The target was a cyclin N-terminal domain-containing protein from the plant order Solanales, and the sequence used may be just one domain of it. Its binding site was a helical surface where aromatic and aliphatic side chains lay alongside lysine and arginine.

Target sequence: MNNEELSRRRRVLEFIMQSAHDLQVPPIVKYSALSLFADRFYPTLYRIGPDKVNWLLDPTRESNLQLFALASVWIASKIHSSRPLSFKSLKSLADKSITEQHFTTRDFLDAVRATFFFKK

Starting minibinder, 71 residues: MSREERKRLIMALIKIAADEVGNPELSKYVEEKLKEIENGGDIKETLRKIREFFKKAGGGDYAEIFDFLLD

Backbone model:
């Protein structure tokens, strides 16, 4: 992993921590989201590489990593919380905090669907 | 991801897609069908019904999200 990749990974992990605070999710959701992204989503995205058909899978685009980072928080919330994070709150944060690319609701659904095929 | 966690996520995605279409009849139908799945109904047949209703209710672009579930 080169220095550019390491820096990008670090920035996106910091993005998860900030997003978890902004969304006021419980600590278990925050730590689960960090683990899910760092241990499963991020390595898998780099192993697959850019997919010419599915542009969302290009890990060199930091905005794509931010999308999957927020997907990690949302998935962790659905798994671990009795009061799961609403999608509206997540989408609102995404629109404000992912500044280099606008992602539609369809893009989010496609990203979450893609994670069903990710392996550890 | 466990089978139950995957099922819960799929049901959440369907609800988000229905709300995005903005058709109240679709959203009501989806809520009723998801309750049937929670109550032990046939998951695959119920998802097929939801997919077909999406097509009728103006959500055709979203119906494709469920294709891998019905194969």
């Amino acid at each position: 992993m080169n220095n550019e990749e390491l820096s990008r990974r670090r920035r996106v992990l910091e993005f998860i921590m900030q997003s978890a605070h902004d969304l006021q999710v419980p600590p278990i959701v925050k730590y689960s989201a960090l683990s899910l992204f760092a241990d499963r989503f991020y390595p898998t995205l780099y192993r697959i590489g850019p997919d010419k058909v599915n542009w969302l899978l290009d890990p060199t685009r930091e905005s794509n990593l931010q999308l999957f980072a927020l997907a990690s928080v949302w998935i962790a919330s659905k798994i671990h919380s009795s009061r799961p994070l609403s999608f509206k709150s997540l989408k609102s944060l995404a629109d404000k905090s992912i500044t280099e690319q606008h992602f539609t609701t369809r893009d989010f659904l496609d990203a979450v669907r893609a994670t069903f095929f990710f392996k550890k | 991801m466990s089978r139950e966690e995957r099922k819960r996520l799929i049901m959440a995605l369907i609800k988000i897609a229905a709300d995005e279409v903005g058709n109240p009849e679709l959203s009501k139908y989806v809520e009723e069908k998801l309750k049937e799945i929670e109550n032990g109904g046939d998951i695959k047949e119920t998802l097929r019904k939801i997919r077909e209703f999406f097509k009728k209710a103006g959500g055709g672009d979203y119906a494709e999200i469920f294709d891998f579930l019905l194969d």

Everything said here about structures and binding comes from computed predictions, with nothing measured.

The binder initially met the target mainly through helices 1 and 4. On helix 1, L9, A12, L13 and I16 covered a hydrophobic patch that included target W74, L109 and F116, while E20 hydrogen-bonded to target T105. On helix 4, Y62, I65 and F68 lay along the target stretch from R106 to F117. Each candidate was one swap in the binder, made on the best design so far, the incumbent, and compared with it.

The first candidate, L9M in helix 1, was predicted to destabilize the complex strongly. Leucine had rested against target I75, K78 and F116, and methionine kept all of these while adding W74. The contacts therefore do not explain the loss, though a branched, less flexible side chain may simply have fitted better.

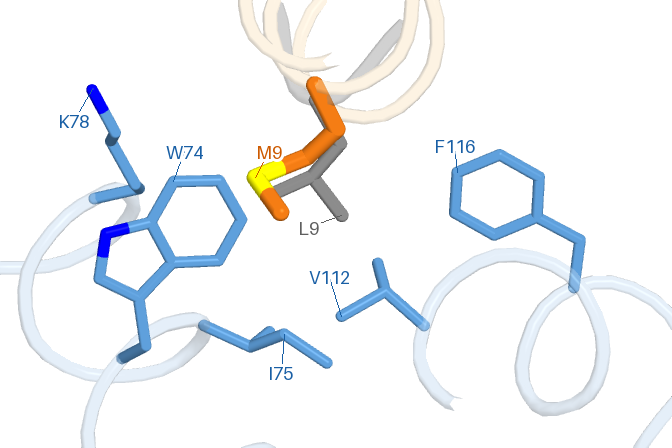
The L9M swap, with the old side chain in gray, the new one in orange, and target W74, I75, K78, V112 and F116 in blue. These views use one predicted model apiece and draw its polar contacts as dashes; a bond that most other predictions lack is treated as absent in the text.

One turn along the helix, L13W had a large negative predicted effect. The leucine had been nestled among target W74, L109, V112 and F116, whereas the tryptophan candidate could not be placed reliably on the target. A rigid double ring was probably too much bulk for this central position.

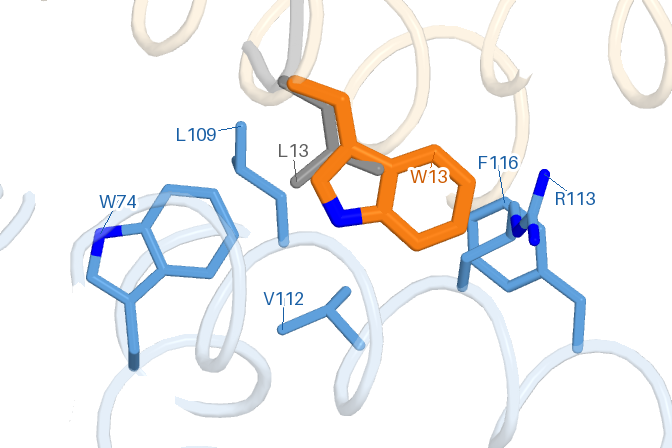
L13W overlaid on the incumbent's pose, with target W74, L109, V112, R113 and F116.

R8E, also in helix 1, was predicted to be highly deleterious. Arginine had only grazed target K78 and I79, yet with glutamate no dependable binding arrangement emerged. An acid near a lysine might look attractive on paper, and such faint original contacts do not account for the result.

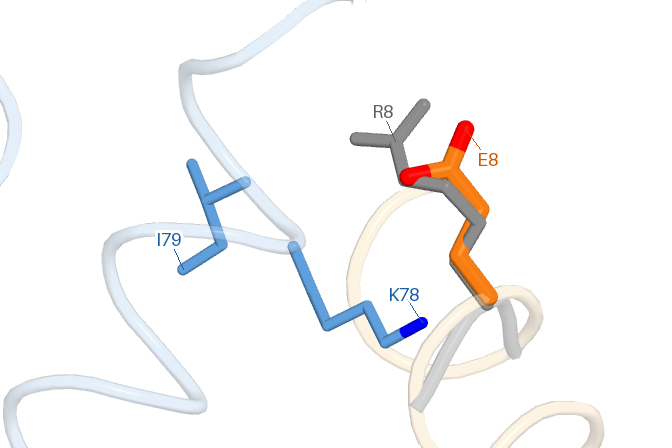
R8E superimposed on the incumbent's pose beside target K78 and I79.

At the same position, R8K was predicted to stabilize the complex, and this candidate became the incumbent. Lysine kept the positive charge and brushed target K78 but no longer I79, while binder L13 lost its contact with target F116. Nothing there clearly explains a gain. Taken with R8E, it suggests that the position suited a positive charge, preferably on a group smaller than arginine's.

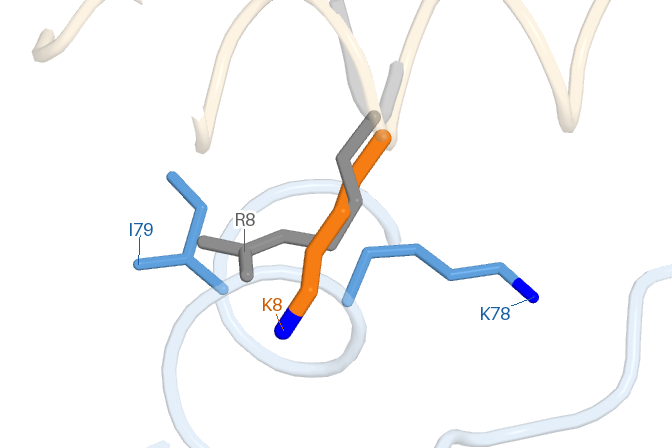
The R8K swap next to target K78 and I79.

With K8 carried forward, the predicted effect of L9F was strongly negative. Leucine's packing against target I75, K78 and F116 gave way to an uncertain placement of the binder. Since methionine had also fared badly, this spot appeared to need leucine's shape as well as its hydrophobicity.

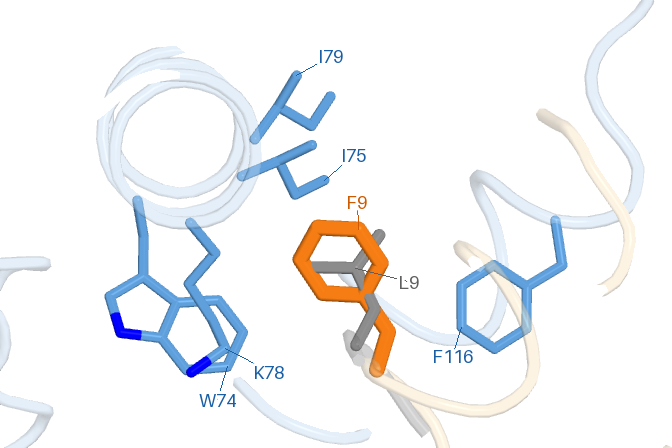
L9F among target W74, I75, K78, I79 and F116.

In helix 4, Y62W was predicted to destabilize the complex severely. Tyrosine had lain against target R106 and L109, a reasonable setting for a ring that can pack with both arginine and leucine. The tryptophan candidate had no trustworthy bound model, perhaps because the wider ring could not lie the same way.

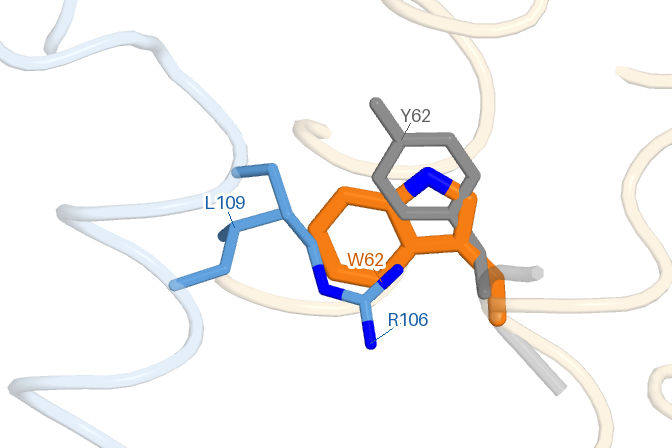
Y62W laid onto the incumbent's pose, with target R106 and L109.

The helix 1 swap A12K was predicted to be very deleterious. Alanine had sat against target W74, and with lysine the binder found no convincing position. A methyl group lets a helix approach an aromatic ring closely, which a long, charged side chain would plausibly prevent.

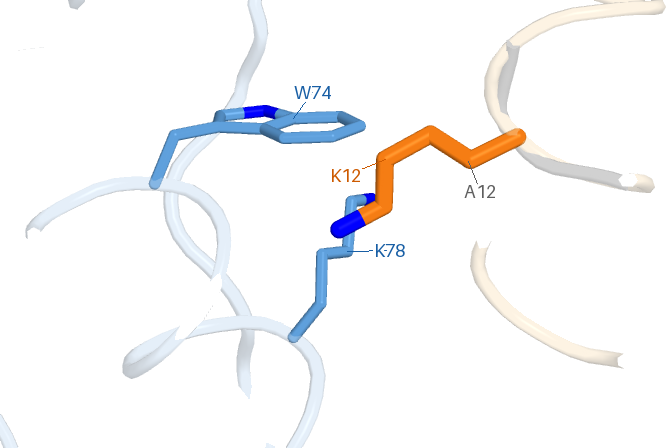
A12K overlaid on the incumbent's pose near target W74 and K78.

I65L in helix 4 was predicted to be neutral, so the incumbent kept isoleucine. Both side chains packed against target L109. They have the same volume and similar hydrophobicity, and moving the branch point apparently mattered little here.

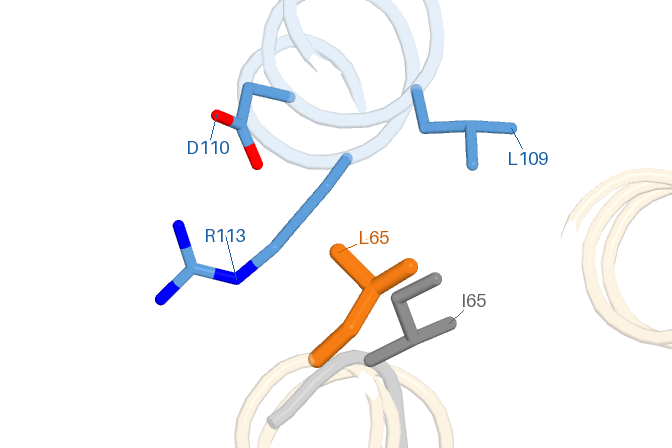
The I65L swap with target L109, D110 and R113.

For E20H, farther along helix 1, the predicted effect was large and negative. Glutamate had both leaned on target T105 and hydrogen-bonded to it, while histidine left the binding mode unresolved. Histidine can form hydrogen bonds too, but its ring may have lacked the reach or geometry of the carboxylate.

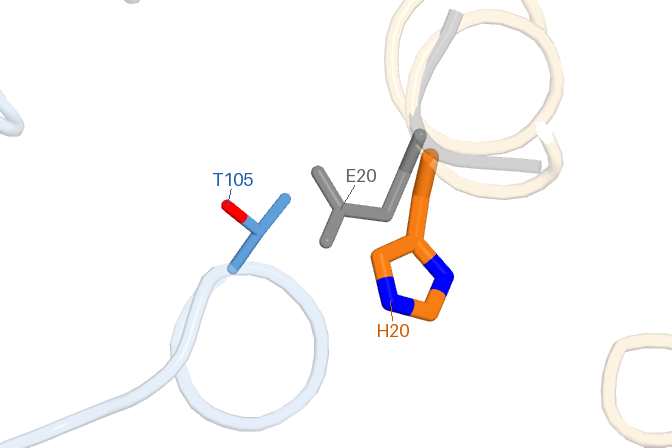
E20H placed on the incumbent's pose beside target T105.

Back in helix 4, I65W was predicted to destabilize the complex greatly. Where isoleucine had touched target L109, tryptophan yielded no reliable interface to inspect. Given that leucine had been tolerated, excess size was the likeliest cause.

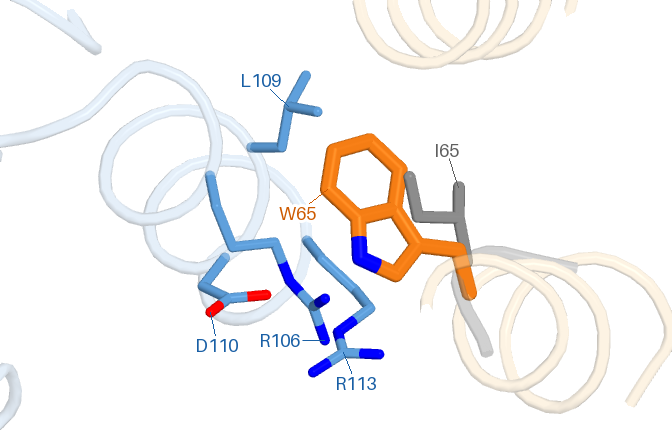
I65W superimposed on the incumbent's pose, with target R106, L109, D110 and R113.

Near the start of helix 1, E5Y was predicted to be strongly deleterious. Glutamate had packed against target I79, and the tyrosine candidate could not be positioned with confidence. An aromatic ring would seem a fair partner for isoleucine, so that contact leaves the reason unclear. Either the added bulk or the lost charge could have mattered.

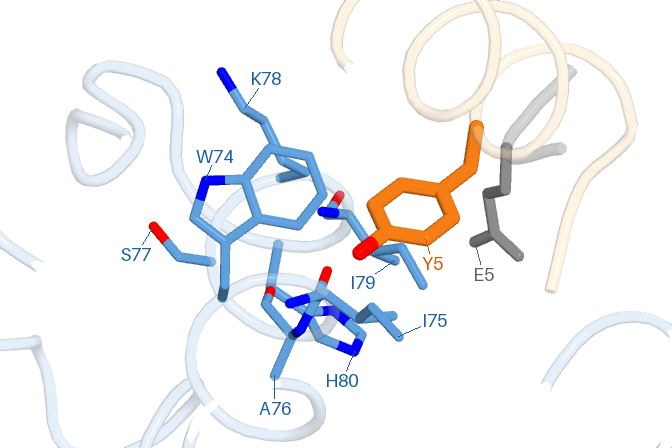
E5Y overlaid on the incumbent's pose along target W74 through H80.

The helix 1 candidate L13M was predicted to be beneficial and took over as the incumbent. Leucine had contacted target W74, L109 and V112. Methionine kept L109 and V112 but traded W74 for R113, while binder L9 picked up the contact with target W74. A slender, flexible chain could probably extend toward the arginine without the crowding suspected for tryptophan. The incumbent now carried both K8 and M13, and in its model K8 hydrogen-bonded to the backbone of target K78.

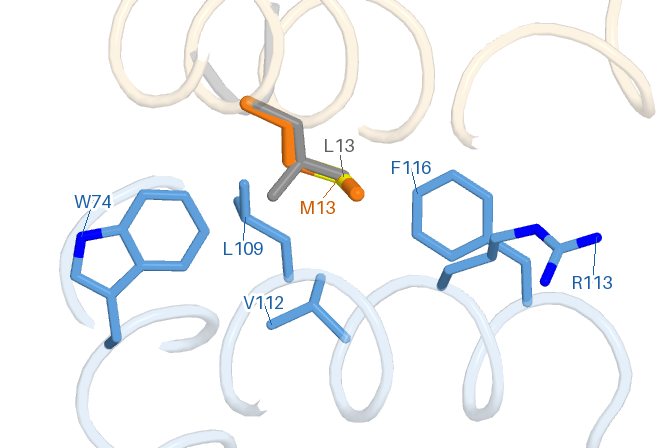
The L13M swap among target W74, L109, V112, R113 and F116.

On that background, I65A had a strongly negative predicted effect. Isoleucine had been packing against target R106 and L109, whereas alanine only skimmed R106 and R113. Binder M13 gained a contact with target W74, but hydrogen bonds disappeared between binder K8 and the target K78 backbone, and between the binder D61 backbone and target R106. Removing this much side chain may have changed how both helices were seated.

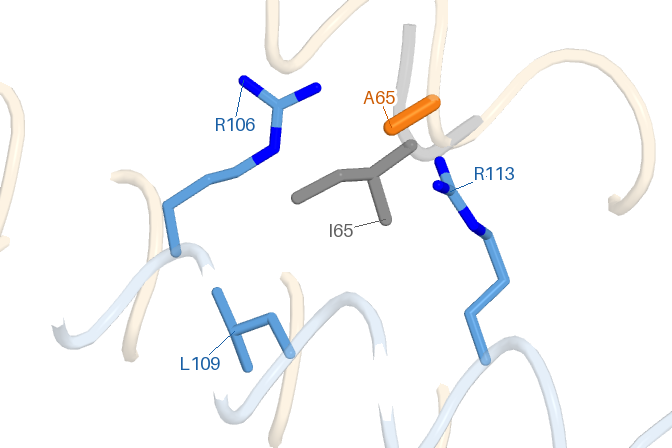
I65A with target R106, L109 and R113.

Next door in helix 4, E64D was predicted to leave the stability of the complex about the same, and it was not adopted. The incumbent's glutamate formed a salt bridge with target R106, and so did aspartate. The arginine seemed able to pair with an acid of either length.

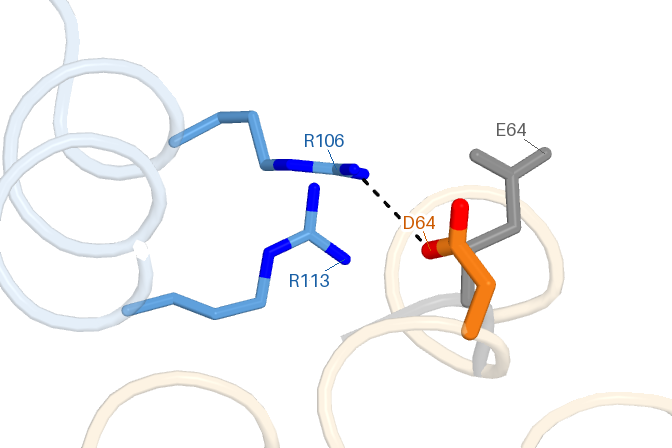
The E64D swap near target R106 and R113.

D71N, in the loop at the binder's C-terminus, was predicted to be neutral, and the incumbent stayed. Neither residue made a persistent contact with the target, which probably explains why removing the charge mattered so little. Binder M13 gained a contact with target W74, to no evident advantage.

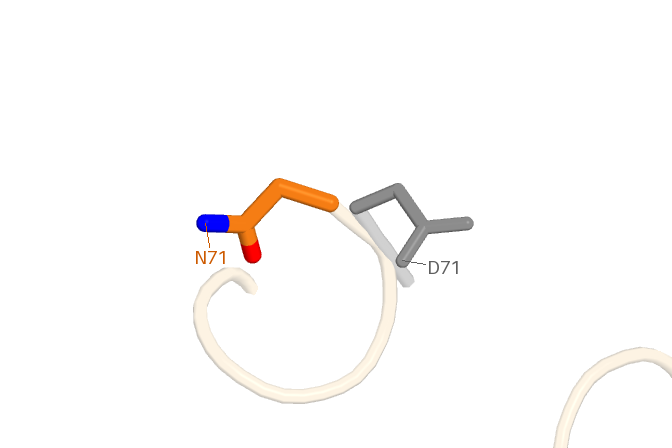
The D71N swap, with no target residue near enough to be drawn.

The predicted effect of F68H in helix 4 was negligible, so phenylalanine was retained. It had packed against target R113, F116 and F117, of which histidine kept only F117. Binder K8 also lost its hydrogen bond to the target K78 backbone. However, binder L69 came into contact with target F116, which may have offset those losses.

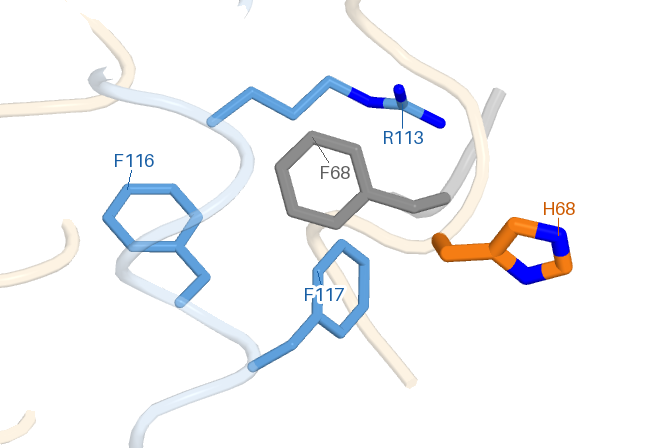
F68H beside target R113, F116 and F117.

In the same helix, Y62D was predicted to destabilize the complex sharply. Aspartate formed a salt bridge with target R106, but gave up tyrosine's packing against R106 and L109. The new charge pair was apparently a poor substitute for the surface that the ring had covered.

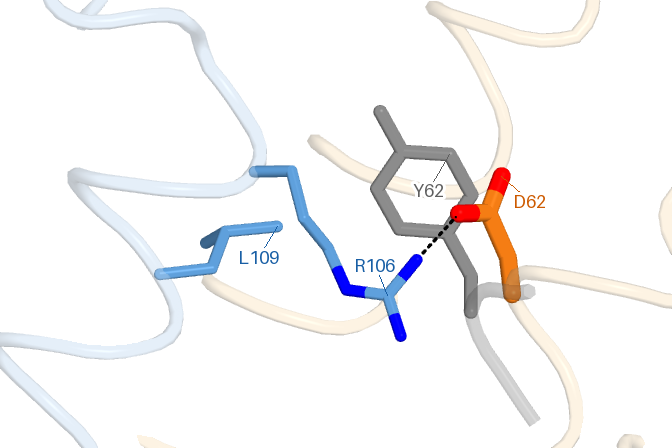
The Y62D swap with target R106 and L109.

Y62W, tried this time with M13 present, was predicted to be highly deleterious. Tyrosine's contacts with target R106 and L109 again gave way to a binder with no well-defined placement. The change in helix 1 had seemingly done nothing to accommodate the larger ring in helix 4.

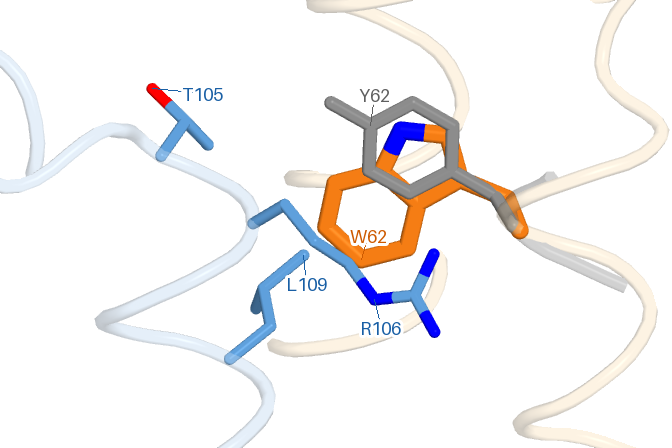
Y62W laid onto the incumbent's pose, with target T105, R106 and L109.

The best design overall was the starting sequence plus R8K and L13M, which together had a large positive predicted effect.

Final sequence: MSREERKKLIMAMIKIAADEVGNPELSKYVEEKLKEIENGGDIKETLRKIREFFKKAGGGDYAEIFDFLLD

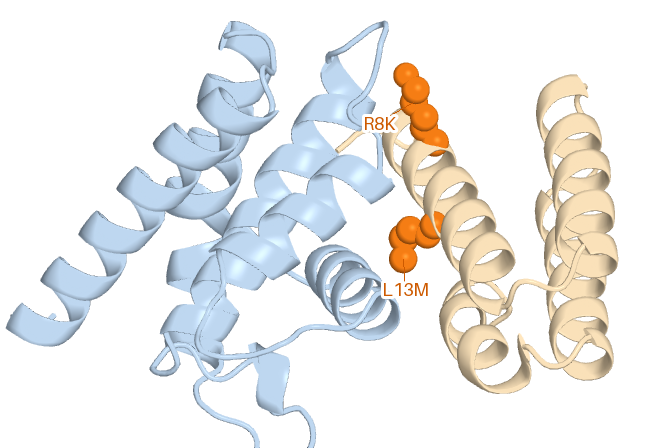
The whole final complex, with the target in pale blue, the binder in pale orange, and the side chains changed by R8K and L13M as orange spheres.

For this target, the predictions favored a closely fitted hydrophobic face on binder helix 1. That meant leucine at position 9 against target W74, I75, K78 and F116, a small alanine at 12 against target W74, and a flexible methionine at 13 reaching target L109, V112 and R113. Binder R6, I10 and I16 also packed on the target but were never varied. Around this face, the preferred residues were glutamate at 5 beside target I79, lysine at 8 near the target K78 backbone, and glutamate at 20 for the hydrogen bond to target T105.

On binder helix 4, the predictions favored tyrosine at 62 and a medium-sized aliphatic residue at 65, isoleucine or leucine, over the patch formed by target R106 and L109. Either acid served at 64, and positions 68 and 71 tolerated histidine and asparagine, respectively. The models argued against bigger aromatics at 5, 9, 13, 62 or 65, against methionine at 9, glutamate at 8, lysine at 12 or histidine at 20, and against giving up packing at 65 or 62, even when the latter gained a salt bridge in return.